Scientist: A methionine on one of the target's strands lies against both a strand and a helix of the binder. The target is a transcriptional regulator from Desulfovibrionaceae, and the binder is a 94-residue minibinder.

Target: MSNSETDNPAPATPVSETFFQDRAKQFKALSNPHRLRIFMTLAGCLEPGCVMESDVDHYENCQREFSEQLQLAPSTVSHHFKELRNAGLVHMERQGKRVLVWIDADTVKALRSVLGG

Starting binder: GEETILSVYPRDADDPDQVAASLRIDREEELVRLHVYDGGTRREYAFNYDGTPADEGIPAEFRIDERLVRFLRRRSALALARELRRLAKALVAQ

A model of the two together, with the target as the first chain:
């Protein structure tokens, strides 16, 4: 028996359940206007796939600038950063007196693909 | 001496000599030094504390915002990273 399914081309790129779970978590994190604005600023300043390494003082200045720009308490900004990190949208690692921050290029590509890009 | 304020580099780079760009302060010479790596070539550029180029090979329009230089400890790493990316790319393109 010849069904249309047997005539379909091979799948190009598999889309796993993990893909849907990760994207859902990430869009949930971005559903807050403040977190969306913070993430868009981070993505505009950081080249996805590259690490920004700075001292702790300059990293802490980032959070203070968001607190001032958005007129939010420092603890609220810290919470938003935690939510972005928990969703895998932003990565941060402290190495002594240095802080490393990055956004994975694959994450940006995956998010773009959901929107048809 | 020199103090490294900020570096931006590919995540796959595990060799410190492969830093794509870094911003350093040279207090003895009163310069801001920018190190840029392009295809393995390391280039160094110097800027005065007013943000203007200190090297003849740098076009005058390639300057660092002097307010950023003056208040480096108060600027966020994101603002510095954005400027570093802009300037490094412009210098490589010339």
């Amino acid at each position: 028996m010849s069904n249309s399914e047997t005539d379909n081309p091979a799948p190009a790129t598999p889309v796993s359940e993990t893909f849907f779970q990760d994207r859902a978590k990430q869009f949930k994190a971005l559903s807050n206007p403040h977190r969306l604005r913070i993430f868009m600023t981070l993505a505009g300043c950081l080249e996805p796939g590259c690490v920004m390494e700075s001292d702790v003082d300059h990293y802490e200045n980032c959070q203070r600038e968001f607190s001032e720009q958005l007129q939010l308490a420092p603890s609220t900004v810290s919470h938003h950063f935690k939510e972005l990190r928990n969703a895998g949208l932003v990565h941060m690692e402290r190495q002594g007196k240095r802080v490393l921050v990055w956004i994975d290029a694959d994450t940006v590509k995956a998010l773009r693909s959901v929107l048809g890009g | 001496g020199e103090e490294t304020i900020l570096s931006v580099y590919p995540r796959d780079a595990d060799d410190p000599d492969q830093v794509a760009a870094s911003l350093r302060i040279d207090r003895e010479e009163e310069l801001v030094r920018l190190h840029v790596y392009d295809g393995g070539t390391r280039r160094e550029y110097a800027f005065n504390y007013d943000g203007t180029p200190a090297d003849e090979g740098i076009p005058a329009e390639f300057r660092i915002d002097e307010r950023l230089v003056r208040f480096l400890r108060r600027r966020s790493a994101l603002a510095l990273a954005r400027e570093l990316r802009r300037l490094a790319k412009a210098l490589v393109a010339q």

Colleague: That is the target's M52. These structures and binding effects, however plausible, are only predictions. Edited residues are the binder's, and their partners are the target's.

Scientist: How would binding shift with I5F+R74K+A77E+L78N? I5 and A77 rest on H58, R74 grazes N61 and R64, and L78, in the second helix, nestles among L42, L46, M52, C62 and F66.

Colleague: It would likely weaken sharply. No reliable pose emerges. A polar asparagine in that hydrophobic pocket is a suspect, though any of the edits could contribute.

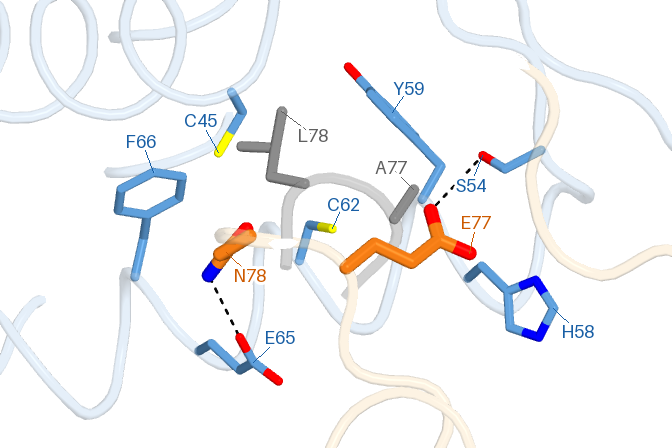
L78N and A77E near the target's H58, C62 and F66, with old side chains gray, new ones orange and target residues blue. These views use one predicted model apiece and draw its polar contacts as dashes; only those that persist from model to model count as bonds in the text.

Scientist: Does the L6K variant lose affinity? L6, in the first strand, lies against M52 and S54.

Colleague: No, predicted affinity is about the same. Lysine still touches M52 and hydrogen-bonds to H58, so its long stem may substitute for leucine. The starting design stays.

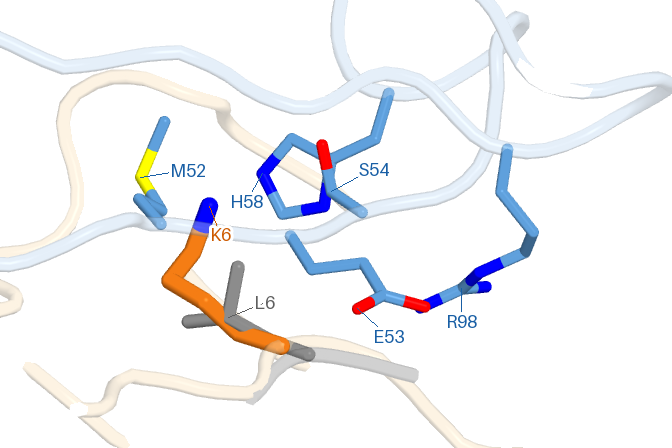
L6K beside the target's M52, S54 and H58.

Scientist: Does Y9T compromise binding? Y9 pairs backbones with V51, leans on V51 and E53, and hydrogen-bonds to E53.

Colleague: No, it's a large predicted improvement, and becomes the best design so far. Threonine keeps only the backbone bond, so the contacts don't explain the gain. Its branched side chain favors strands and may steady the pairing.

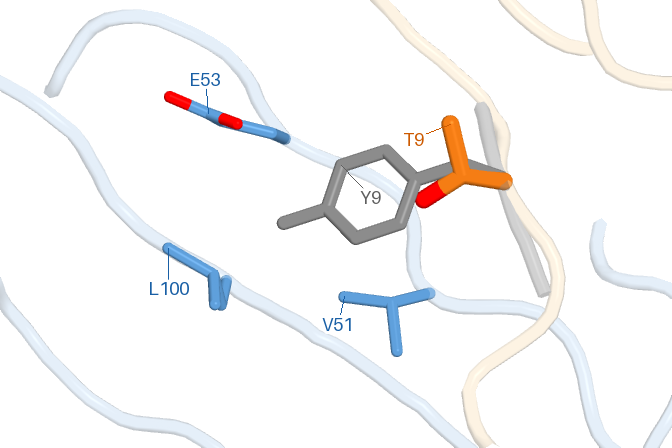
Y9T beside the target's V51 and E53.

Scientist: What would Q18A+R74P do? Q18, in a loop, brushes C50, and R74, in the first helix, brushes N61.

Colleague: Binding would probably weaken greatly. A18 has no lasting contact, while P74 makes a backbone bond to N61. Proline may distort the helix, but the edits aren't separated.

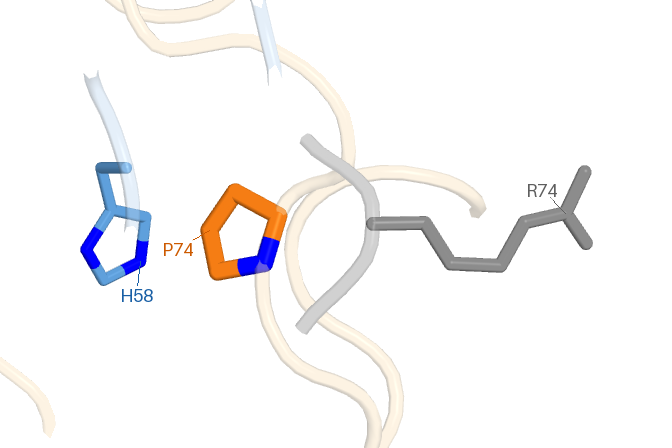
R74P near the target's H58, with the old binder laid onto the new pose.

Scientist: Does L72Q+L78D+R82Y+R85E lose affinity? L72 skims H58, L78 fills its pocket, R82 rests on C45, and R85 forms a salt bridge with E47.

Colleague: Yes, the predicted loss is large, with no dependable pose. Burying aspartate and facing E47 with another acid are both plausible costs.

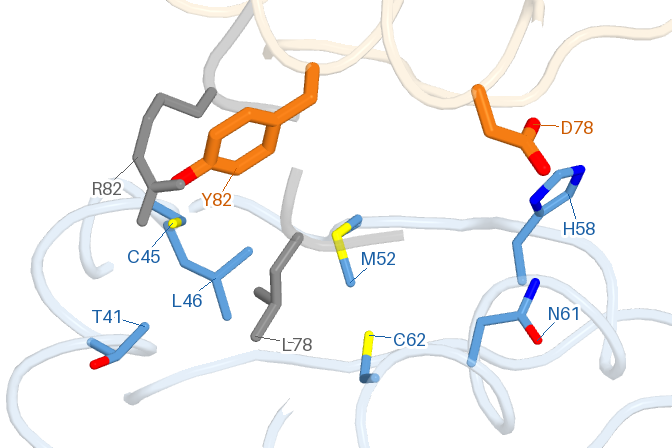
L78D and R82Y near the target's C45, L46 and M52, with the variant laid onto the earlier design's pose.

Scientist: Does L6V+V8L compromise binding? Both strand residues touch M52, and V8 also touches C50.

Colleague: No, it's a predicted improvement, and both edits carry forward. Each still meets M52, though the binder's R85 loses its bridge to E47. The pair may fit the methionine better, but neither earns the credit alone.

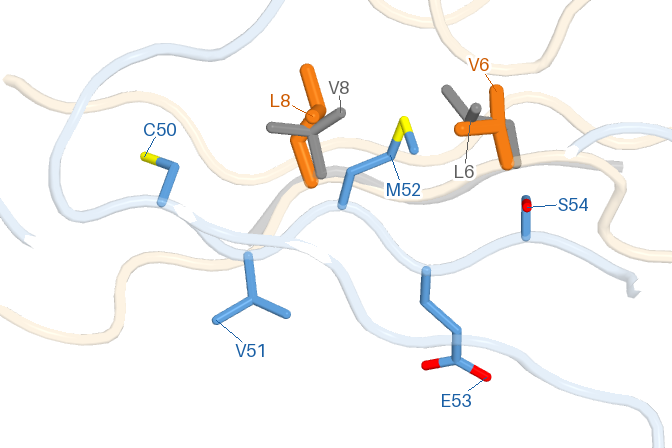
L6V and V8L along the target's C50 to S54.

Scientist: How would binding change with I5R+A20G? I5 lies on H58, while A20, in the second strand, has no regular partner.

Colleague: It would likely fall steeply. R5 bridges to E53 and makes a backbone bond to R98, but sits near that residue's positive charge. The binder's T4 and V6 lose contacts, and G20 gains none.

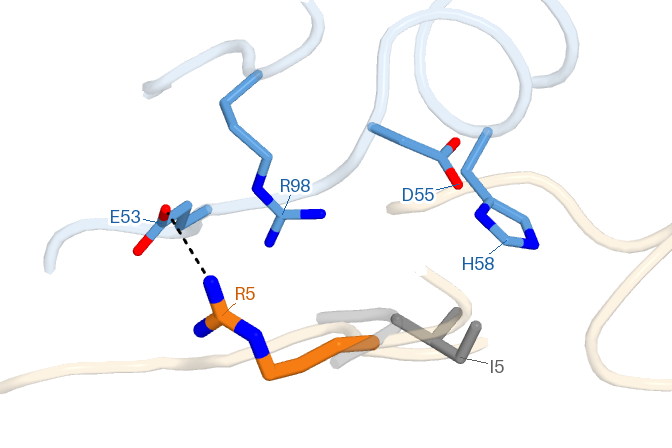
I5R among the target's E53, D55, H58 and R98.

Scientist: Does I5R alone, replacing that same isoleucine on H58, lose affinity?

Colleague: Yes, predicted affinity drops, though less. Arginine rests on H58 here, but the binder's Q18, L72 and K89 lose polar contacts. Isoleucine seems the better fit, and the previous variant's extra loss may reflect glycine loosening the second strand.

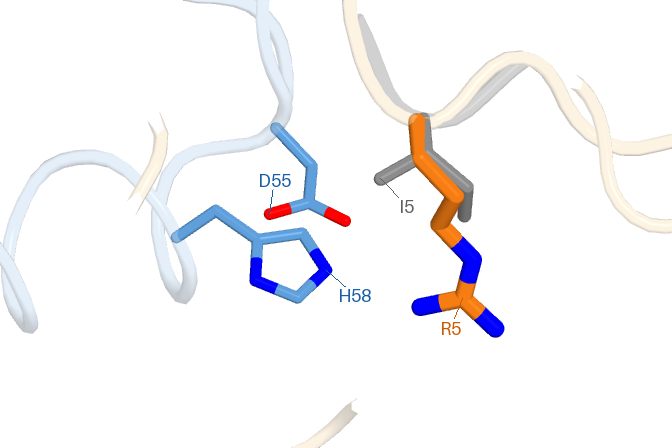
I5R beside the target's D55 and H58.

Scientist: Does L8Q+R74M compromise binding? L8 sits on M52, and R74 makes a backbone bond to R64.

Colleague: Yes, severely, in the prediction. Q8 keeps M52 and bonds to the backbones of C45 and E47, while M74 only grazes N61 and R64. The new bonds may not repay burying an amide, or losing R74 may be the cost.

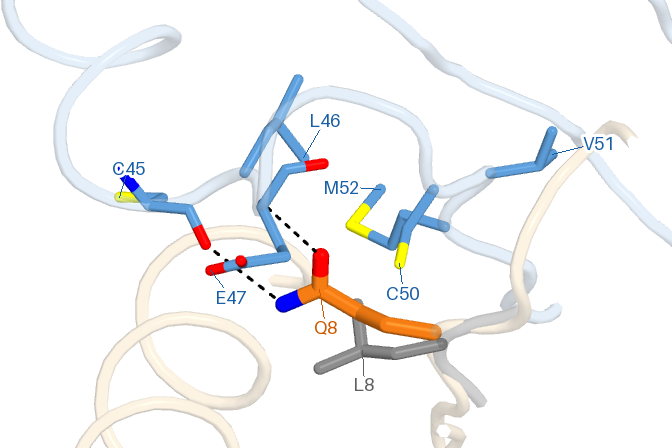
L8Q near the target's C45, E47 and M52.

Scientist: How would binding shift with R11Q+T52S+L80I+K89R? Loop residue R11 pairs backbones with G49 and lies on V51 and W102. The binder's T52 has no stable contact, L80 touches H58, and K89 bridges to E47.

Colleague: It would probably strengthen, making this the best design so far. Q11 keeps G49 and hydrogen-bonds to D104, I80 and R89 keep their partners, and S52 still has none. The binder's R85 regains E47. Those polar links may help, though no edit is isolated.

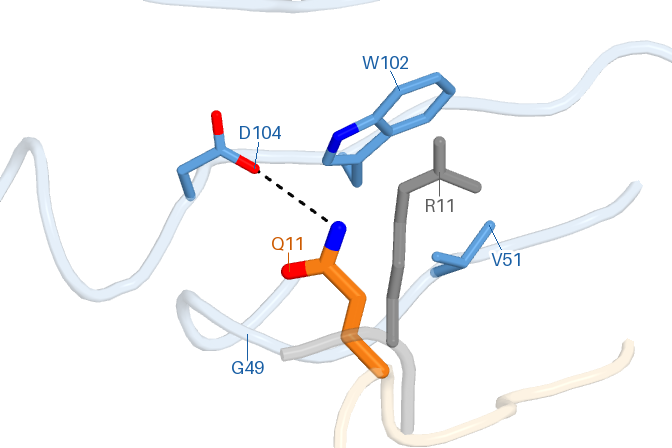
R11Q among the target's G49, V51, W102 and D104.

Scientist: Does I5L+V6S+L8F+R82F lose affinity? I5 rests on H58, and L8 on C50 and M52. V6 skims M52 through S54, and R82 skims C45.

Colleague: Yes, a large loss is expected. L5 only brushes H58, S6 bonds to E53's backbone, and F82 has no lasting partner. F8 meets L46 and M52 while the binder's L78 loses M52, so the ring may crowd the pocket.

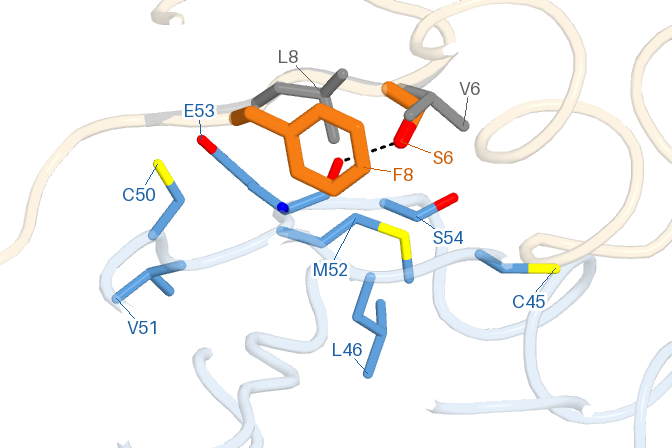
L8F and V6S near the target's L46, M52 and E53.

Scientist: Does E3L+S7K compromise binding? E3 sits near the like-charged D55, and S7 pairs backbones with E53.

Colleague: Yes, predicted binding is weaker. L3 makes no regular contact, and K7 keeps the pairing without forming a salt bridge. Removing a repulsion might be expected to help, so the contacts leave this unexplained.

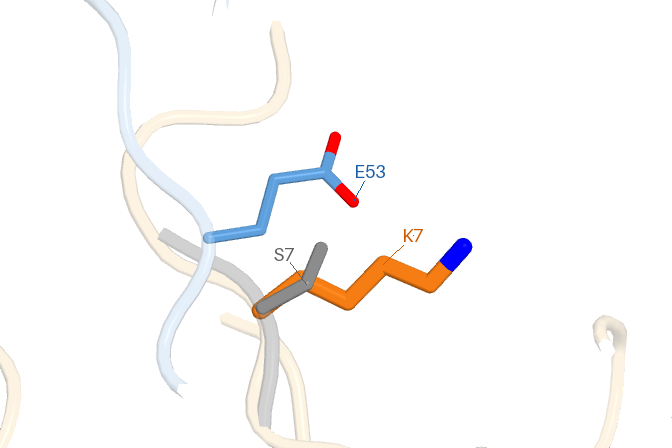
S7K beside the target's E53.

Scientist: What would Q11A+Q18A do? Q11 holds G49 and D104, and Q18 now hydrogen-bonds to P48's backbone.

Colleague: Binding would likely weaken. Only the backbone bond from A11 to G49 survives, suggesting that one or both amides help anchor the binder's loop.

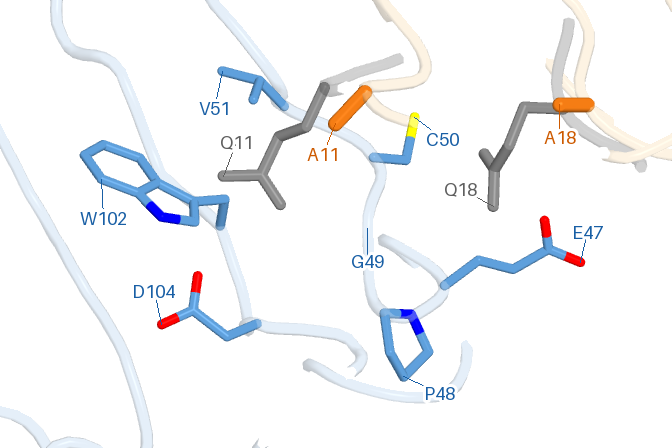
Q11A and Q18A near the target's P48, G49 and D104.

Scientist: Does S7K+A77W lose affinity? S7 pairs with E53, while A77 touches M52 and H58 and shares a backbone bond with the latter.

Colleague: Yes, predicted affinity falls sharply. K7 now leans on E53, and W77 additionally reaches L42, L46, Y59, C62 and V101. Yet the binder's I5, L8 and Q18 lose contacts. Tryptophan may wedge the surfaces apart, though S7K could share the blame.

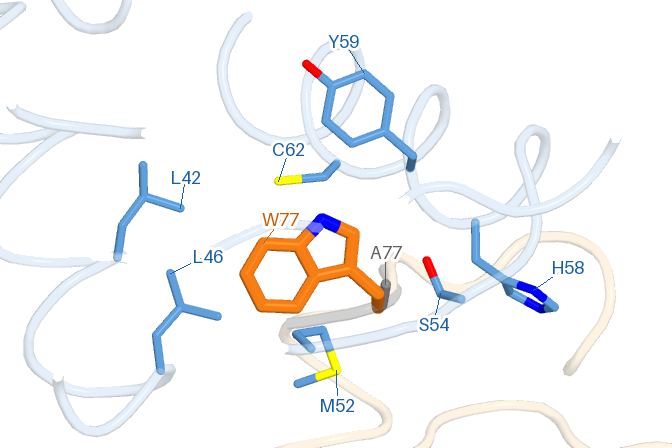
A77W among the target's L42, L46, M52, H58, Y59 and C62.

Scientist: Does V6N+T9W+S76H+L78Y compromise binding? V6 skims the target's strand, T9 pairs with V51, S76 touches N61 and C62 and bonds to E65, and L78 fills the pocket.

Colleague: Yes, the modelled loss is large. N6 remains peripheral, W9 keeps V51, H76 keeps E65, and Y78 adds Y59. The binder's R73 and R74 lose their backbone bonds, perhaps because the bulkier residues displace that helix.

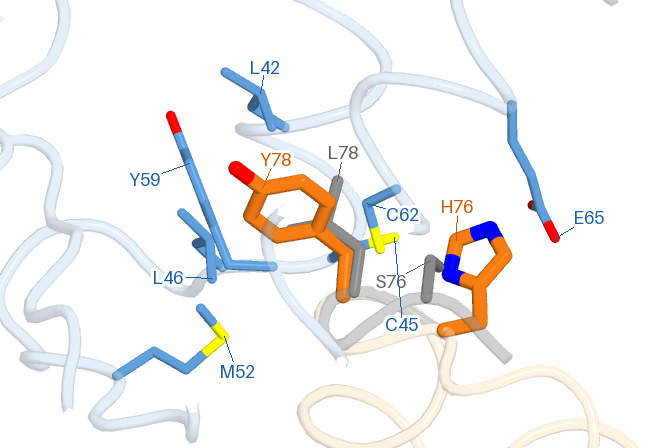
L78Y and S76H near the target's L42, Y59, C62 and E65.

Scientist: How would binding shift with L8I+L72F? L8 spans C50 and M52, and L72 makes a backbone bond to H58.

Colleague: It would likely weaken. F72 keeps its bond and now rests against H58, but I8 touches only C50. Losing M52 could matter, though the phenylalanine may also be responsible.

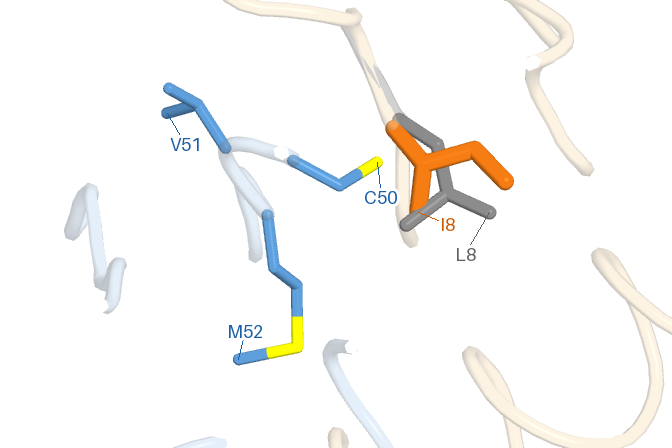
L8I beside the target's C50, V51 and M52.

Scientist: Which design is best overall?

Colleague: The one carrying L6V+V8L+Y9T+R11Q+T52S+L80I+K89R. It is predicted to bind far better than the start, with a confidently modelled interface.

Its sequence: GEETIVSLTPQDADDPDQVAASLRIDREEELVRLHVYDGGTRREYAFNYDGSPADEGIPAEFRIDERLVRFLRRRSALAIARELRRLARALVAQ

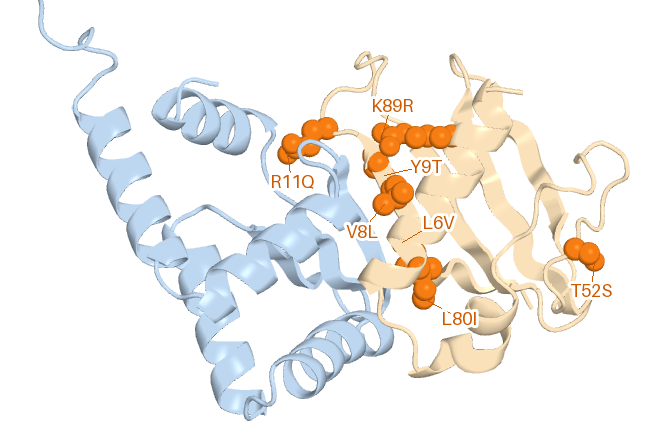
The final complex, with the target pale blue, the binder pale orange and side chains that differ from the start as orange spheres.

Scientist: So what does this target want from a binder?

Colleague: The predictions favor a strand and loop pairing with the target's E53, V51 and G49 through binder positions 7, 9 and 11. Threonine over tyrosine at 9 is the clearest gain, and isoleucine over arginine at 5, against H58, is also shown by a single edit.

The other preferences come from combined edits or retained contacts. They favor leucine at 78 in the hydrophobic pocket, leucine at 8 on M52, and a small alanine at 77. Around that core, they favor backbone bonds from positions 72 to 75 onto the target's H58, N61 and R64, serine at 76 for E65, glutamines at 11 and 18 for D104 and P48, and positive side chains at 85 and 89 for E47.

They argue against polar residues at 8 or 78, bulky rings at 8, 77 or 78, and proline at 74. Extra contacts at one position often come with losses elsewhere, so a snug fit appears to matter more than a bigger side chain.